Side-chain edits in a minibinder against a bacterial four-helix bundle protein

The target is a bacterial four-helix bundle protein: MGNFKDLRVWQDAMELVVDIYQICRTDAFARDYGLRDQLQRSAVSIPSNIAEGDERGTNKESIRFFNIAKGSVAETITQLLIAYRVGYLDEKELHQLEEKAEKIRASLKNLIKARKNTSYR

The starting minibinder is: GLEELLRRVERAIRAAERTRRRLAREGRDLDEIDRVVKGLHNIAAQLRVYIAASRASGPSPSAESVDAKILRVLQYRLDELMATLRELQQ

This is the structural model for those sequences.
Amino acid sequence: MGNFKDLRVWQDAMELVVDIYQICRTDAFARDYGLRDQLQRSAVSIPSNIAEGDERGTNKESIRFFNIAKGSVAETITQLLIAYRVGYLDEKELHQLEEKAEKIRASLKNLIKARKNTSYR
Amino acid sequence: GLEELLRRVERAIRAAERTRRRLAREGRDLDEIDRVVKGLHNIAAQLRVYIAASRASGPSPSAESVDAKILRVLQYRLDELMATLRELQQ
Repeated sequence: MGNFKDLRVWQDAMELVVDIYQICRTDAFARDYGLRDQLQRSAVSIPSNIAEGDERGTNKESIRFFNIAKGSVAETITQLLIAYRVGYLDEKELHQLEEKAEKIRASLKNLIKARKNTSYR
Repeated sequence: GLEELLRRVERAIRAAERTRRRLAREGRDLDEIDRVVKGLHNIAAQLRVYIAASRASGPSPSAESVDAKILRVLQYRLDELMATLRELQQ
């Protein structure tokens, strides 16, 4: 595999990170350092663990990091829902970000499945 | 609901910590169990924040929809971590 930057799931994860940093710059988020920090950290963890998994030498280790990335997606979705519940996001913003996150989760499930099948061969 | 899920997560943390101690005594790799423990603590922390926010805002139809989404996401995540925990308990 050449470069993790060529993975669509990594590119999608990077796009989500940028979008999350943009919403965190709003006045609503500016004073809630705790939620902002957690959301940014969980979001950045997604492409970081995708990159780590792609750079590993065995499928077993790659799958481990892809599962960590999947956990970070779930954490990110939960924090977006919290942000909506406390009034930092409107319904449209939540829906757009949630959709992007769910697409990434689905892609990671498929990537893990493909790596298990490659190991079979 | 939310509080029931939190109690389930707290029990899962106790079980995961017990498993970690056993794996350490057996000299086994702790990376995966440490991630399970961390993941469970993250779920608990997020539930506590959401429950506090929910109590401050009160009930509404849109709140019930978000409550349901939070429950689905965190229940799914808990199930994934528990599946990993069961594998580690072998």

Every effect on binding described here, like every structure, comes from computation rather than from an experiment.

1. Is R35L, in the binder's second helix, harmful or helpful to the complex? Neither: it is predicted to be roughly neutral. The arginine lies against target I68, with its positive charge close to that of target R64. Leucine keeps the I68 contact and removes the like-charge pairing, and binder Q46 gains a hydrogen bond to target T78. Relieving the repulsion is apparently not enough, and the starting design remains the baseline.

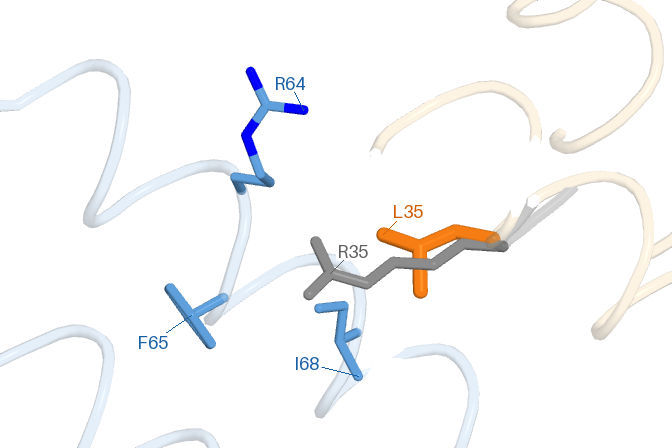
R35L beside target R64, F65 and I68, with the old side chain gray, the new one orange and target residues blue. Throughout, dashed lines are the polar contacts of just the one model drawn; some don't hold up in repeat predictions, and the text doesn't count them.

2. Should we consider L74F, in the binder's third helix, a downgrade from the baseline? No, the prediction is essentially a lateral move. Leucine and phenylalanine both rest on target T78. Nearby gains and losses may cancel: for instance, binder D67 forms a salt bridge with target R85, while binder E80 loses its bridge to target K70. Leucine stays.

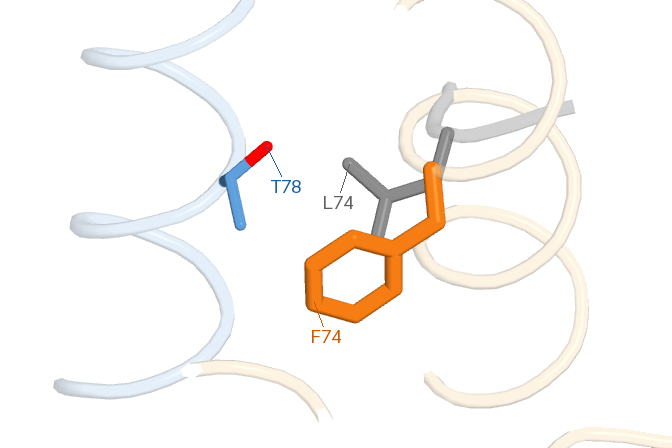
L74F beside target T78.

3. Does Y50Q, in the second helix, cost us anything in binding? Yes, the predicted loss is large. The tyrosine lies against target I82 and R85 and hydrogen-bonds to R85. Glutamine can also make hydrogen bonds, but it lacks the broad ring, which may be what this surface needs. The variant cannot be placed reliably on the target, so its contacts are unknown, and tyrosine is retained.

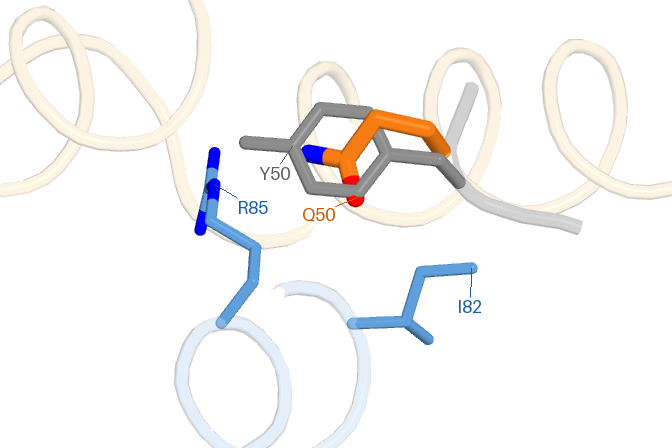
Y50Q with target I82 and R85.

4. Would you class V73Q, in the third helix, as affinity-enhancing, affinity-reducing or neutral? It is computed to be affinity-reducing. Valine meets the small, nonpolar A74 of the target. No dependable bound arrangement emerges for the variant, but a longer, polar side chain plausibly suits such a close contact poorly. The edit is dropped.

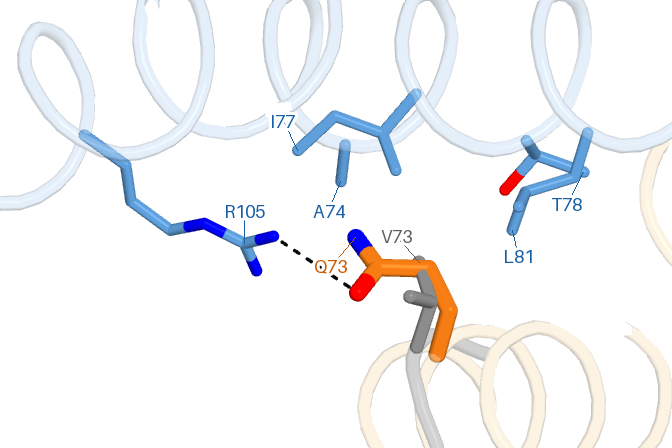
V73Q among target A74, I77, T78, L81 and R105.

5. Does D67P strengthen or weaken the complex? It greatly weakens the modelled complex, leaving no trustworthy binding geometry. Binder D67 only grazes target R85, so that contact hardly explains the loss. Proline lacks the backbone hydrogen that helical bonding needs, and it probably distorts the third helix, which carries much of the interface. Aspartate stays.

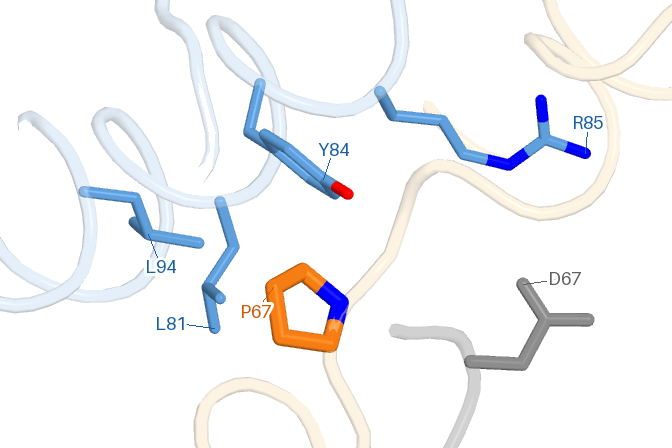
D67P, laid onto the earlier design's pose, with target L81, Y84, R85 and L94.

6. Is the pair Y50F/R77L harmful or helpful? Harmful, by prediction. Phenylalanine keeps the ring at binder position 50 but lacks the hydroxyl for bonding to target R85. In the third helix, leucine replaces a long arginine that lies over target G71. With the edits made together and the variant's placement uncertain, we cannot divide the blame, and neither is kept.

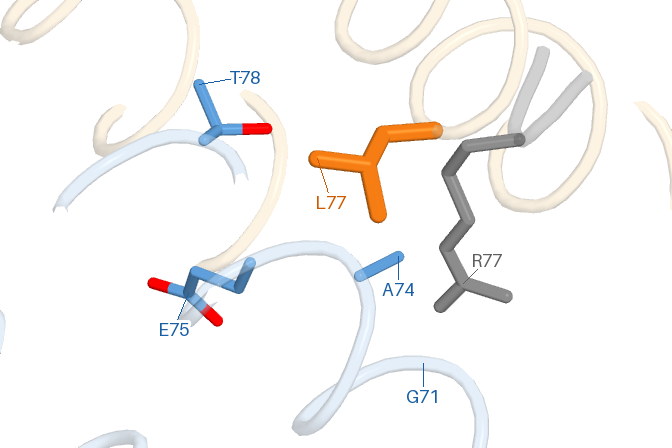
R77L with target G71, A74, E75 and T78.

7. Is V9T/L74A a step down from the baseline? No, in the calculation it is a step sideways. Binder position 9, in the first helix, has no lasting contact with the target as either residue. Alanine at 74 gives up the contact with target T78, while binder N42 and Q46 gain hydrogen bonds to target E75, the latter to its backbone. Leucine thus seems dispensable here, though the baseline is unchanged.

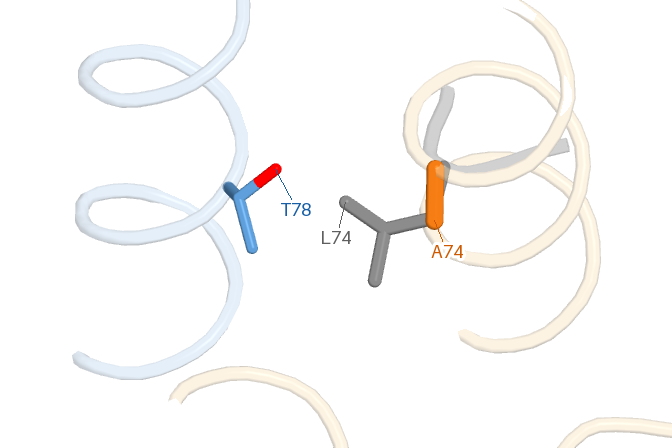
L74A beside target T78.

8. Does R35D cost us any binding? No, it brings a large predicted gain. Aspartate still touches target I68, and where arginine set like charges together, it now rests against target R64 and forms a salt bridge. Binder D31 also settles against R64, although near the like charge of target E61, and binder S57 loses its hydrogen bond to target R85. Since leucine at 35 is neutral, the gain probably comes from adding attraction beyond merely removing repulsion. R35D enters the baseline.

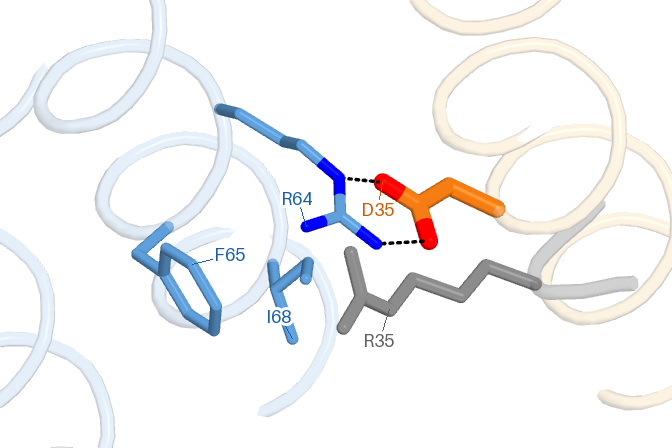
R35D with target R64, F65 and I68.

9. How should we classify D35W: does it enhance affinity, reduce it or leave it alone? It sharply reduces the expected affinity. Tryptophan lies against target N67 and I68 but gives up the salt bridge to target R64. A large ring apparently cannot replace a complementary charge here, so the binder keeps D35.

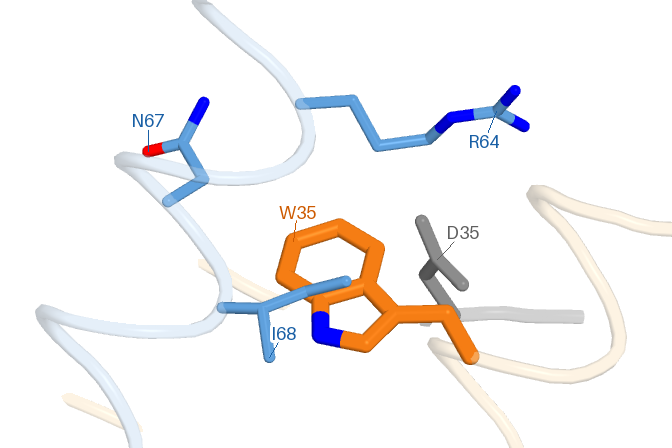
D35W with target R64, N67 and I68.

10. Does I70W, in the third helix, make the complex stronger or weaker? Much weaker, according to the prediction. Isoleucine fits against target T78 and L81 near the middle of the interface. Tryptophan is also hydrophobic but far bulkier, and it may hold the helices apart, although no reliable complex is available to show this. Isoleucine stays.

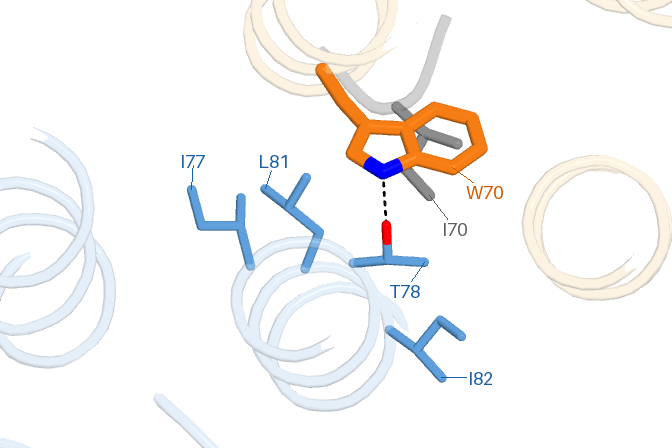
I70W among target I77, T78, L81 and I82.

11. Does A63V/E80L, at opposite ends of the third helix's contact face, harm or help? It does the modelled complex considerable harm. Valine at 63 touches target R85 as alanine does, whereas leucine at 80 loses the salt bridge to target K70 and finds no steady partner. Among other shifts, hydrogen bonds from binder S54 to target R85 and from binder R77 to the backbone of target N67 disappear. The lost bridge may contribute, but it also vanishes in the neutral L74F variant, so we cannot single out E80L. Both edits are dropped.

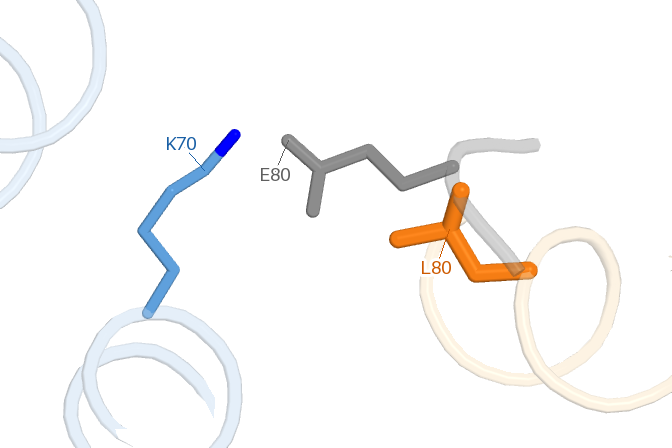
E80L beside target K70.

12. Should Y50F/I70S count as a downgrade? Yes, it is predicted to be a severe one, with no credible placement on the target. The binder loses the hydroxyl that bonds to target R85, and a small polar serine replaces the isoleucine covering target T78 and L81. Either could matter, and since Y50F has appeared only alongside another edit, its own cost is unknown. The baseline stands.

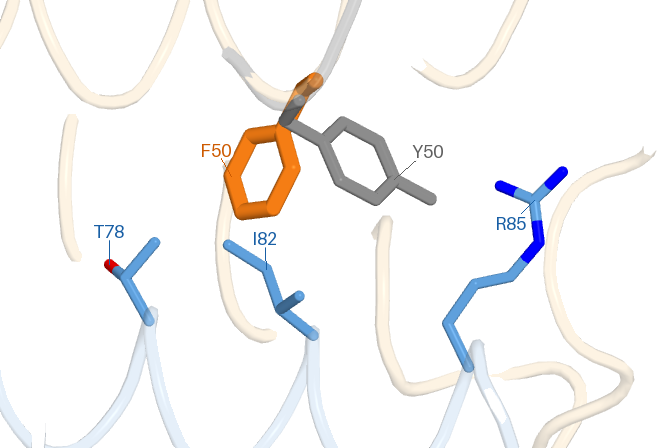
Y50F, laid onto the earlier design's pose, with target T78, I82 and R85.

13. Do we give up any binding with S62K, at the start of the third helix? No, computed binding improves. Serine scarcely reaches target Y84, whereas lysine lies along target Y84 and R85 and hydrogen-bonds to the Y84 backbone. Its longer reach seems to outweigh the loss of a backbone hydrogen bond from binder G58 to target R85. S62K joins R35D in the baseline.

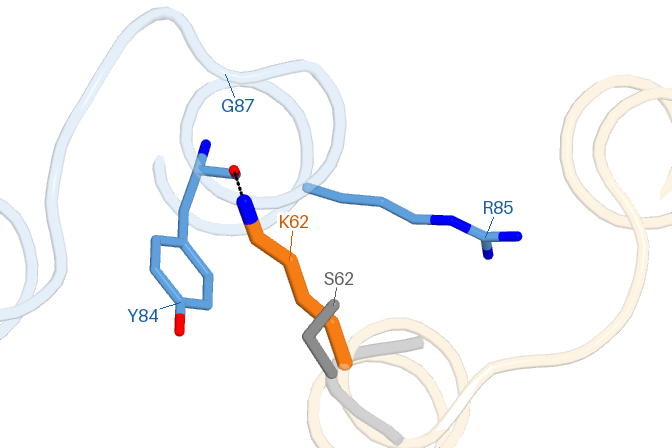
S62K with target Y84, R85 and G87.

14. Is Y76D, in the third helix, affinity-enhancing, affinity-reducing or neutral? Neutral, as modelled. Tyrosine leans on target R105, while the shorter aspartate only brushes it despite the opposite charge. Binder E80 gains a salt bridge to R105, and the backbones of binder S54 and G58 bond to target R85, perhaps making up for the lost packing. The edit is not carried forward.

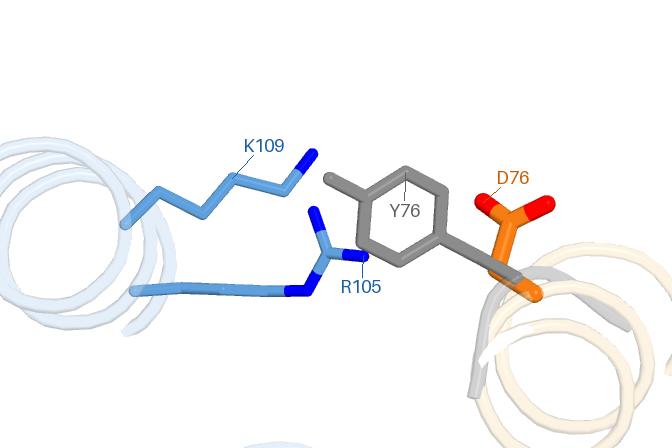
Y76D with target R105 and K109.

15. Does V49Q/A53I, in the second helix, strengthen or weaken the complex? It is predicted to strengthen it. In the baseline, neither position holds a steady contact with the target. Glutamine now hydrogen-bonds to target Q79 and rests on target I82, while isoleucine lightly touches target I82, R85 and V86. Binder N42 gains a hydrogen bond to target E75, and binder S54 loses its bond to target R85. Glutamine's contacts look more substantial, but the credit belongs to the pair, and both enter the baseline.

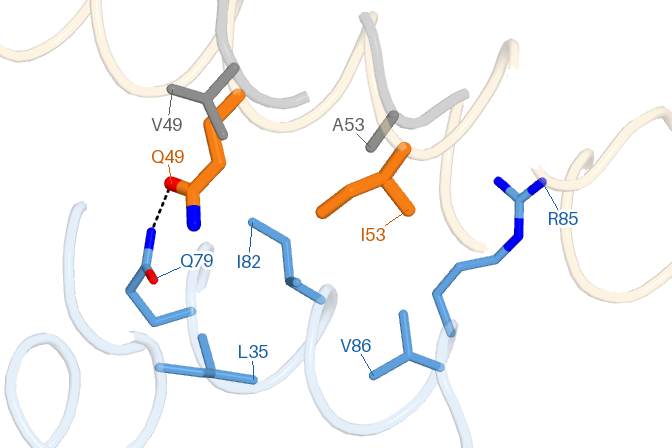
V49Q/A53I with target L35, Q79, I82, R85 and V86.

16. Is D31S/L74Y helpful or harmful? The calculation finds it harmful. Tyrosine at 74 lies against target T78 and hydrogen-bonds to it, where leucine now makes only glancing contact. In the second helix, however, serine at 31 keeps little of aspartate's contact with target R64, and binder D35 loses its packing against target R64 and I68. Loosening this patch may outweigh the new contacts, including a salt bridge from binder E32 to target K60, though neither edit is tested alone. Both are dropped.

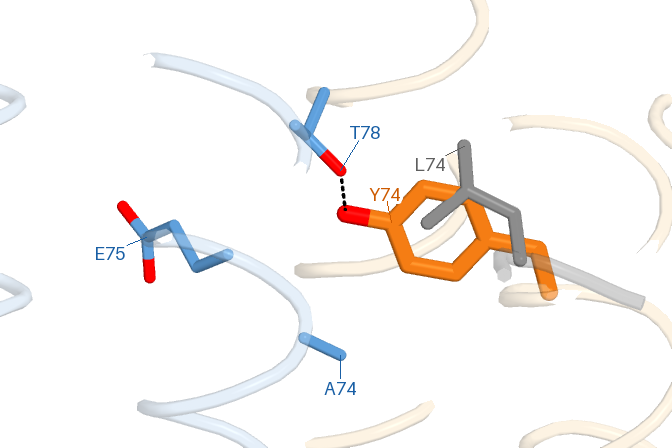
L74Y with target A74, E75 and T78.

The best design in the series carries R35D/V49Q/A53I/S62K and is predicted to bind far better than the start: GLEELLRRVERAIRAAERTRRRLAREGRDLDEIDDVVKGLHNIAAQLRQYIAISRASGPSPKAESVDAKILRVLQYRLDELMATLRELQQ

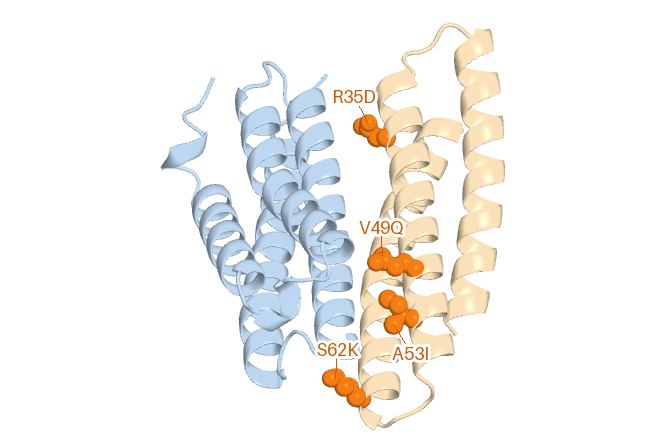
The whole final complex, with the target pale blue, the binder pale orange and the side chains that differ from the start as orange spheres.

What, then, does this target want from a binder? The predictions favor a negative charge at binder position 35, facing target R64, with D31 alongside; arginine, leucine and tryptophan all do less well at 35. In the middle of the interface they favor modestly sized hydrophobic side chains, with binder I70 against target T78 and L81 and binder V73 against target A74 and I77. They also favor tyrosine at 50, offering a ring and a hydroxyl to the surface formed by target I82 and R85.

Around that center, the predictions favor longer side chains that reach further partners: lysine at binder 62 for target Y84, and glutamine at 49 together with isoleucine at 53 near target Q79 and I82. The best design also has salt bridges from binder D67, K69 and E80 to target R85, E98 and K70 respectively, although their separate worth is not established. Binder positions 74 and 76 appear more tolerant. The predictions argue against proline within the third helix, great bulk at 70 and glutamine at 50 or 73, and against the pairs Y50F/R77L, Y50F/I70S, A63V/E80L and D31S/L74Y.